# Substitutions in a nanobody against a small CPxCG-related zinc finger protein

The target was a small CPxCG-related zinc finger protein from Syntrophomonadaceae.

Target sequence: MAISDDLAYELAYLSANGLDLEWSDMVCPDCGSKLTVIAVNDNRVPDFEVVICPVCEAQVKRIRADIGYRIAEIKTSAP

Starting nanobody, numbered sequentially along the chain: QVQLQESGGGLVQAGGSLRLSCAASGNISSSDAMGWYRQAPGKEREFVAAIFGEDHTIYADSVKGRFTISRDNAKNTVYLQMNSLKPEDTAVYYCASLKRNYWGQGTQVTVSS

Every structure and every effect on binding described here was predicted by computation, not measured.

1. The first mutant carried I28V+H56F+I58V+K99Q. In the starting binder, H56 lay against target I3 and hydrogen-bonded to target D5, I58 covered target A8 and Y9, and K99 leaned on target W23; I28 had no lasting contact. The combination was predicted to be severely damaging. No reliable complex emerged, so the loss of the D5 bond, which a phenylalanine side chain cannot make, was only one possible cause.

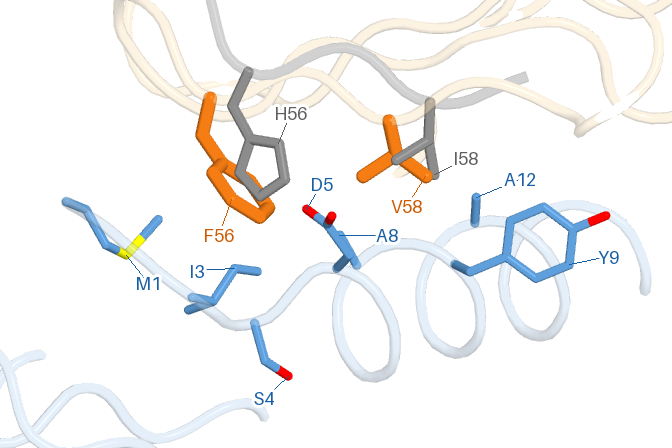
Binder H56F+I58V near target I3, D5, A8 and Y9, with old side chains in gray, new ones in orange and target residues in blue. In every panel, a dashed line is a polar contact in that particular model; the text follows the consensus of the predictions, so the two can differ.

2. S31N+E54D+I58V+K99R was also made from the starting design. Binder S31 grazed target M1, E54 had no steady partner, I58 met target A8 and Y9, and K99 met target W23. The prediction was again of severe damage. The binder could not be placed with confidence, and none of these conservative substitutions could be singled out.

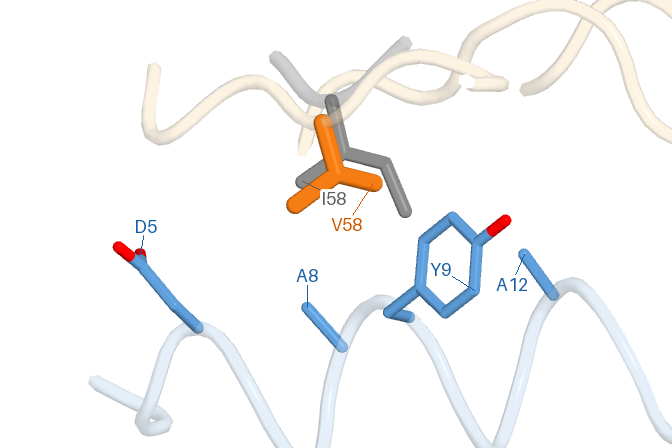
Binder I58V beside target D5, A8, Y9 and A12.

3. In H56W+Y59L+L98V+K99M, binder H56 had touched target I3 and D5, the Y59 backbone had bonded to target Y9, L98 had rested on target A12 and S15, and K99 on target W23. This set was predicted to be highly damaging and gave no dependable pose. Tryptophan may have been too bulky at position 56, but its effect was not isolated.

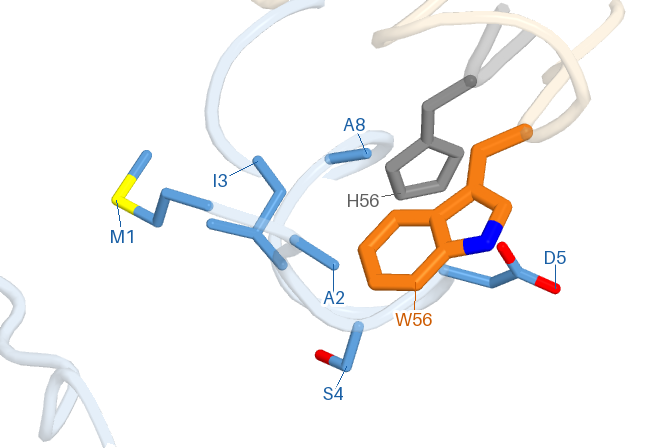
Binder H56W near target M1, I3, D5 and A8.

4. Next came F52Y+I58M+Y59D+L98I. Binder F52 had sat among target I3, A8 and W23, while I58, Y59 and L98 lined the target helix at A8, Y9, A12 and S15. Severe damage was predicted, leaving the starting design as the incumbent. The binding mode was unresolved; reshaping several side chains along one helix may have spoiled the fit.

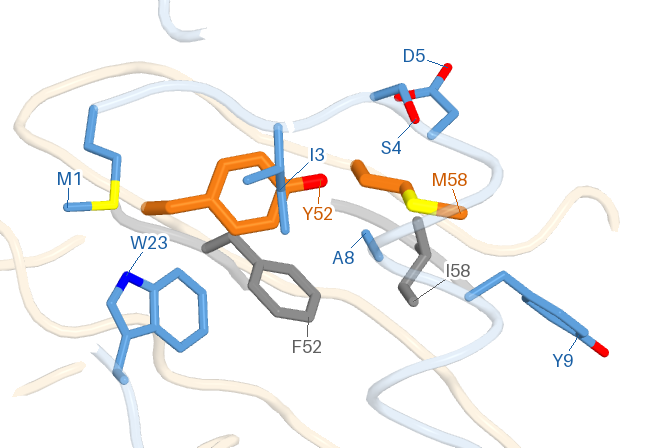
Binder F52Y+I58M with target I3, A8, Y9 and W23.

5. S31I+D32I+K99F+N101S altered CDR1 and CDR3. Binder S31 had brushed target M1, D32 had no stable contact, K99 lay on target W23, and N101 hydrogen-bonded to target D20. The mutant was predicted to be advantageous and became the incumbent. I31 made no steady contact, but I32 reached target M1 and W23, and F99 nestled among target M1, L11, L21, W23 and I38. S101 kept the D20 bond, and binder R100 gained a backbone-to-backbone hydrogen bond with target L21. Removing charges beside this hydrophobic patch plausibly helped, although the gain belonged to the set as a whole.

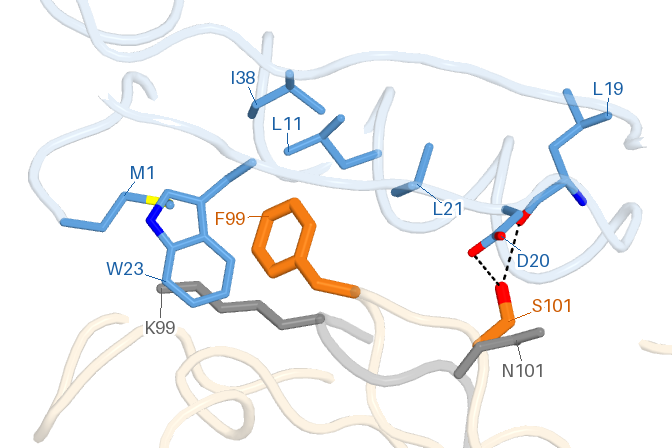
Binder K99F+N101S with target M1, L11, D20, L21, W23 and I38.

6. S101N restored the original asparagine where the incumbent's serine bonded to target D20. It was predicted to be tolerated, with essentially no change, and serine was retained. N101 bonded to the backbone of target G18 instead, and binder L98 picked up target S15. One polar contact apparently replaced another, suggesting that N101S had not been essential to the preceding gain.

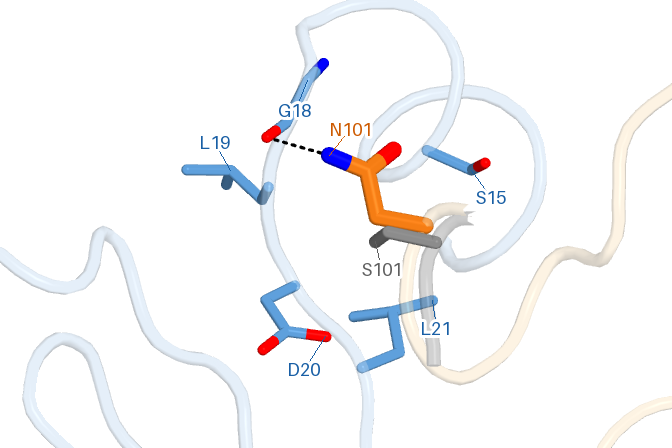
Binder S101N beside target S15, G18, L19 and D20.

7. F99G removed the binder ring that touched target M1, L11, L21, W23 and I38. The substitution was predicted to be damaging. Those side-chain contacts vanished, G99 took over the backbone bond to target L21 from binder R100, and binder H56 gained a bond to the backbone of target I3. These adjustments probably could not make up for an empty site and a more flexible loop.

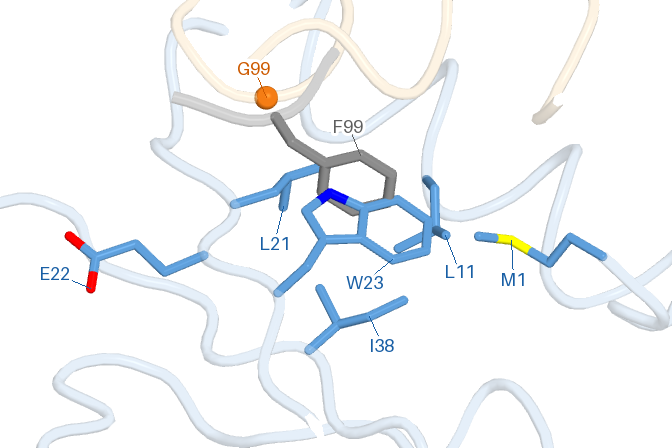
Binder F99G among target M1, L11, L21, W23 and I38.

8. F52M put a flexible chain in place of the binder ring lying against target I3 and A8. On its own, it was predicted to be severely damaging. No trustworthy complex was obtained. Since methionine is also hydrophobic, the ring's flat, rigid shape seemed to matter.

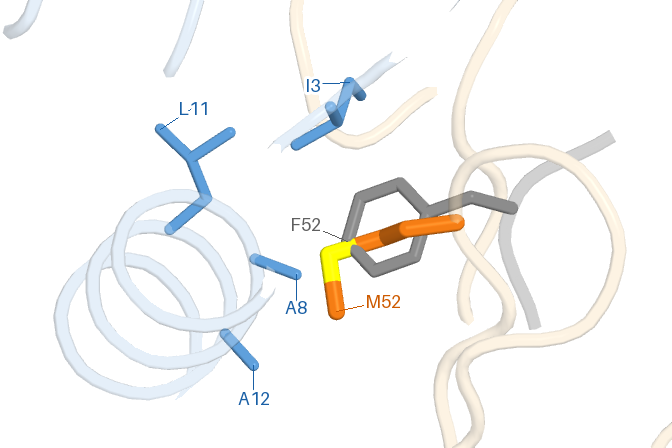
Binder F52M near target I3, A8, L11 and A12.

9. In I32R+I58V+L98K+F99I, binder I32 had contacted target M1 and W23, I58 target A8 and Y9, L98 target A12, and F99 the hydrophobic patch around target W23. The predicted effect was strongly damaging, with no convincing pose. New positive charges beside nonpolar surface may have been costly, though the other substitutions could also have contributed.

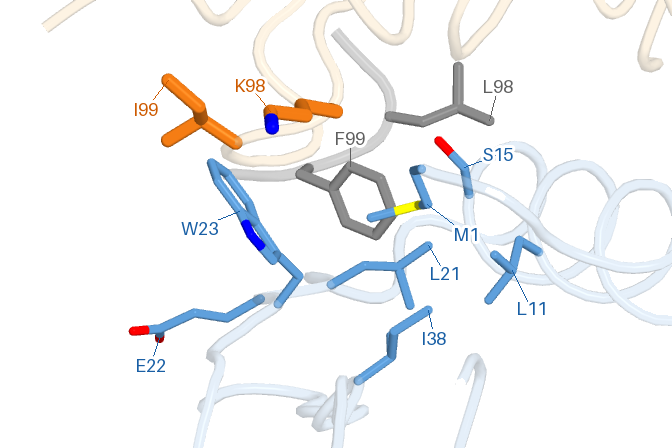
Binder L98K+F99I, overlaid on the incumbent's pose, near target L11, S15, L21 and W23.

10. F52L placed a branched aliphatic side chain where the binder's phenylalanine met target I3 and A8. Leucine was predicted to be very damaging, and the binder's placement became uncertain. Together with the methionine result, this suggested that hydrophobicity alone could not replace the ring.

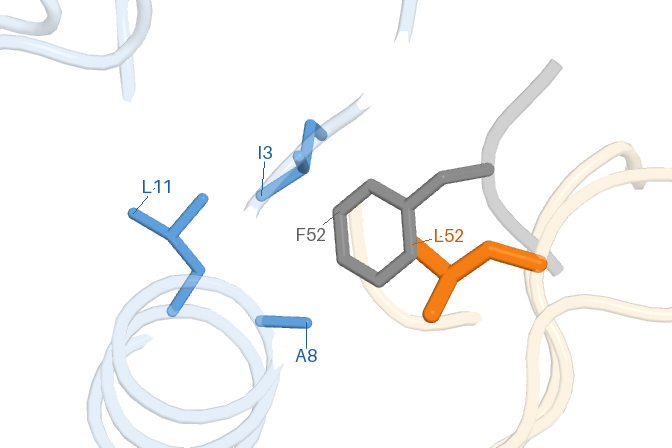
Binder F52L facing target I3, A8 and L11.

11. I58V, now alone, trimmed a methyl group from the binder side chain covering target A8 and Y9. It was predicted to be damaging. V58 still touched both residues, binder F47 gained target Y13, and binder H56 bonded to the backbone of target I3, so the contacts did not explain the loss. A looser fit against the helix was one possibility.

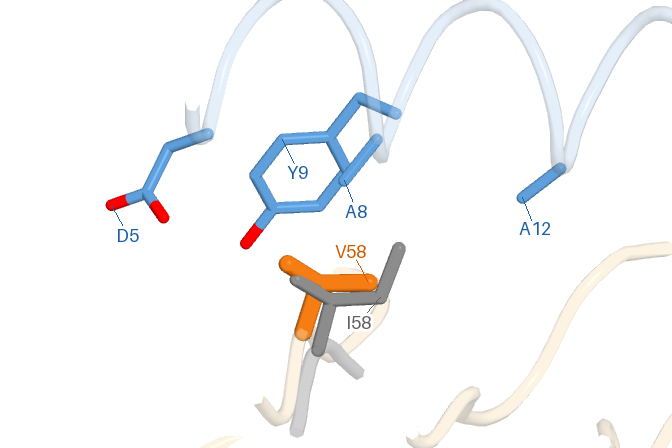
Binder I58V against target A8 and Y9, with D5 and A12 nearby.

12. I32K introduced a charge where the binder's isoleucine lay on target M1 and W23. The prediction was that lysine would be tolerated, about level with the incumbent, which kept I32. K32 still touched target W23, while binder F52 gained a contact with target M1 and binder K32 and F99 lacked one. Lysine's hydrocarbon stem probably stood in for isoleucine against the indole.

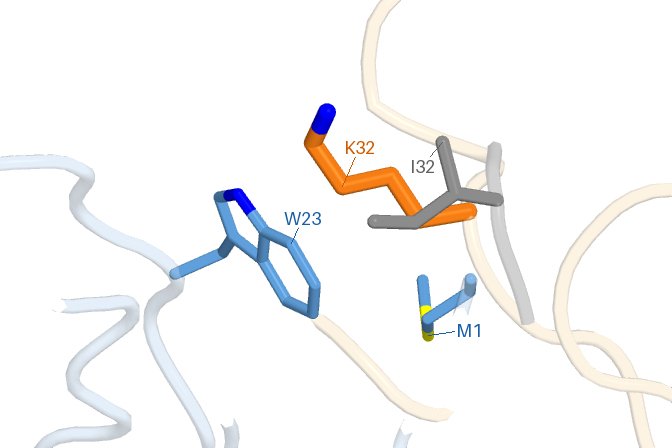
Binder I32K with target M1 and W23.

13. F99N put a small amide in place of the binder ring contacting target M1, L11, L21, W23 and I38. This was predicted to be advantageous, and the mutant became the incumbent. N99 lay against target W23 and hydrogen-bonded to its backbone. Binder F52 also reached W23, the binder's L98 backbone bonded to it, and binder H56 bonded to the backbone of target I3. Well-placed hydrogen bonds and closer seating around the tryptophan apparently outweighed the broader hydrophobic contact.

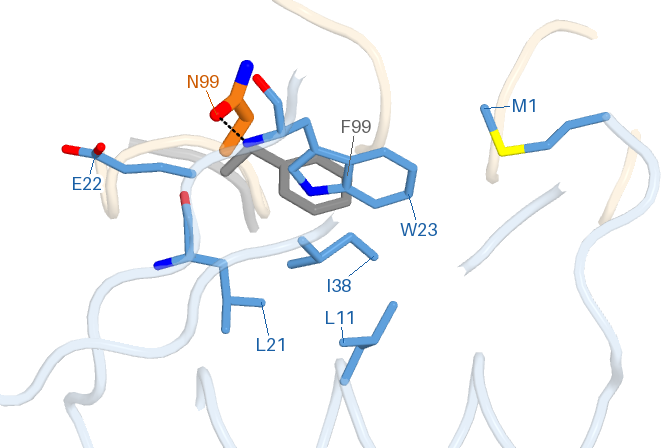
Binder F99N among target L11, L21, E22, W23 and I38.

14. N99V exchanged the binder amide bonded to the backbone of target W23 for a nonpolar group of similar size. Valine was predicted to be severely damaging. It still touched W23, but the hydrogen bond was gone, and binder I32 lost its own contact with that residue. Asparagine's value therefore seemed to lie in its hydrogen bonding more than its small size.

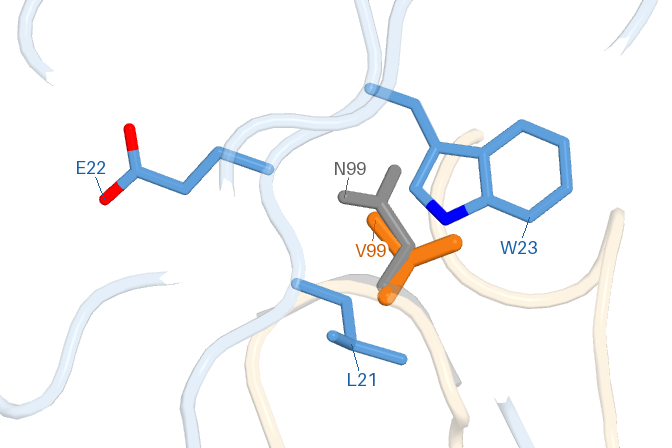
Binder N99V beside target L21, E22 and W23.

15. F52A+I58P+Y59S+R100G followed. Binder F52 had fitted among target I3, A8, L11 and W23, I58 and Y59 had held the helix around target Y9, and R100 had paired with the backbone of target L21 while resting on target E22. The mutant was predicted to be highly damaging and yielded no credible complex. Losing the ring was a likely contributor, and proline and glycine may also have disturbed the binder's backbone.

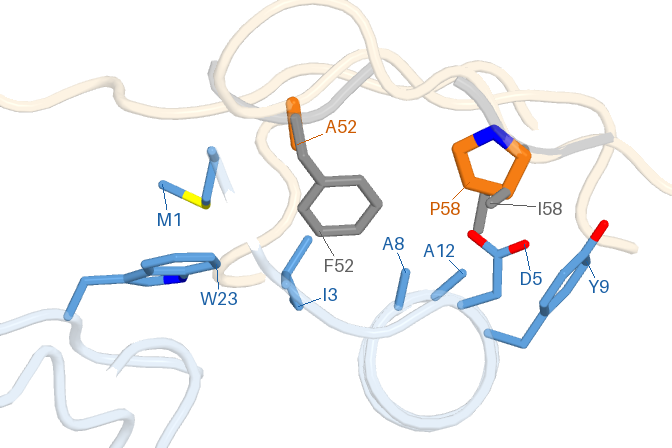
Binder F52A+I58P, overlaid on the incumbent's pose, with target I3, A8, Y9 and W23.

16. In H56V+I58V+Y59F+N99M, binder H56 had bonded to target D5 and the backbone of target M1 and I3, I58 and Y59 had met target Y9, and N99 had bonded to target W23. Heavy damage was predicted, and no pose could be trusted. Neither valine nor methionine offers comparable side-chain hydrogen bonds, which probably added to the cost already seen for I58V.

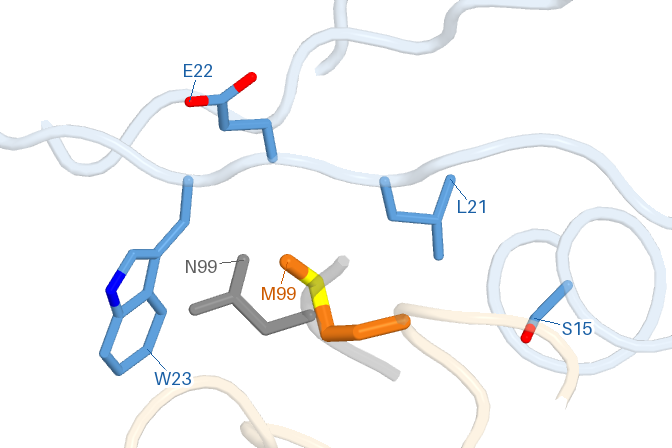
Binder N99M near target S15, L21, E22 and W23.

17. L98F enlarged a binder residue that touched target A12 and bonded through its backbone to target W23. The ring was predicted to be damaging. F98 kept both interactions and added target S15, but binder S101 lost its bond to target D20. The extra bulk may have nudged CDR3 out of position.

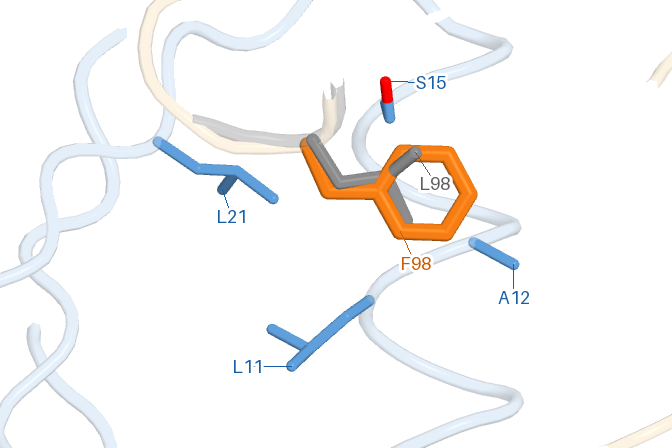
Binder L98F with target L11, A12, S15 and L21.

18. I32Y+Y59M+L98M+R100Y spanned all three CDRs. Binder I32 had touched target M1 and W23, Y59 target Y9, L98 target A12 and W23, and R100 target L21 and E22. Together the substitutions were predicted to be severely damaging. Y32 retained target W23, and M59 and M98 kept their backbone bonds, but Y100 only skimmed target L21 and W23. The bonds from binder positions 99, 100 and 101 to target W23, L21 and D20 were lost, suggesting that CDR3 had loosened from the strand.

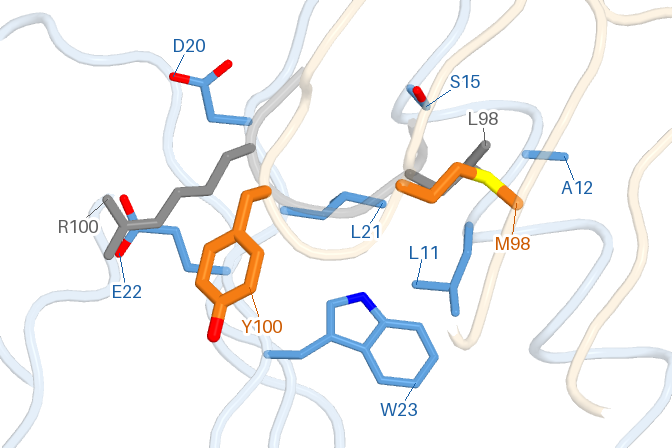
Binder L98M+R100Y near target A12, D20, L21, E22 and W23.

19. In I58V+S97D+R100K+S101N, binder I58 had covered target A8 and Y9, S97 had grazed target S15, R100 had engaged target L21 and E22, and S101 had bonded to target L19 and D20. This mutant was predicted to be damaging. V58 and K100 kept the old contacts, and K100 added a salt bridge to target E22. D97 had no steady partner, while N101 bonded to target S15 and L19 but not D20. I58V, unfavorable alone, may have accounted for some of the loss.

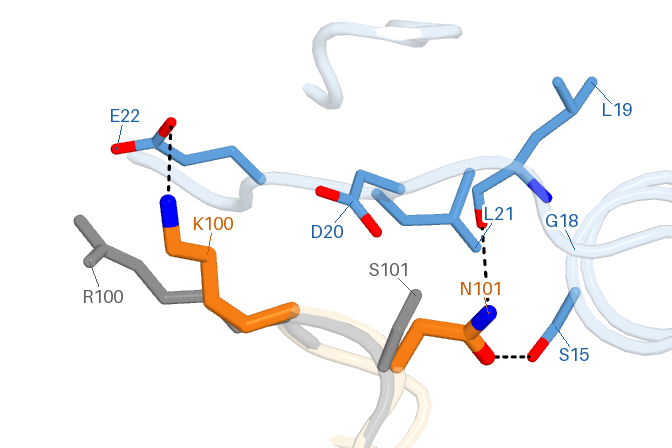
Binder R100K+S101N with target S15, L19, D20, L21 and E22.

The best design overall was mutant 13, which carried S31I+D32I+K99N+N101S relative to the start. These substitutions together were predicted to be strongly advantageous, and the interface was modelled with moderate confidence.

Final sequence: QVQLQESGGGLVQAGGSLRLSCAASGNISSIIAMGWYRQAPGKEREFVAAIFGEDHTIYADSVKGRFTISRDNAKNTVYLQMNSLKPEDTAVYYCASLNRSYWGQGTQVTVSS

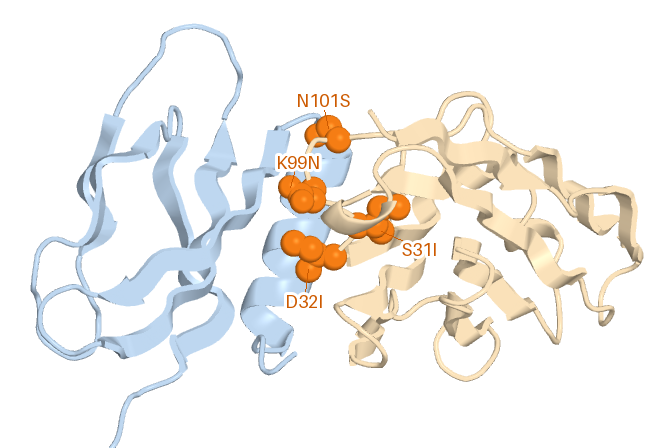
The whole final complex, with the target in pale blue, the binder in pale orange and side chains that differ from the start as orange spheres.

The predictions favored a binder that covered the target's N-terminal helix with close-fitting side chains and hydrogen-bonded along its D20 to W23 strand. On the helix side, they preferred phenylalanine at binder position 52, between target I3, A8, L11 and W23, and isoleucine at 58, over target A8 and Y9. Binder H56 supplied hydrogen bonds around the target's N-terminus and the Y59 backbone bonded to target Y9, though neither was varied alone. The binder's framework residues Y37 and F47 also met the helix and were never changed.

Along the strand, the clearest preference was for asparagine at binder position 99, bonding to the backbone of target W23. It was flanked by leucine at 98, a backbone pairing from 100 to target L21, and a small polar residue at 101. At binder position 32, either isoleucine or lysine could lie against target W23. The predictions argued against replacing the binder's F52 ring with an aliphatic chain, shortening I58, enlarging L98 to phenylalanine, or putting glycine or valine at 99. Near this strand, they favored preserving the CDR3 hydrogen bonds over adding hydrophobic bulk.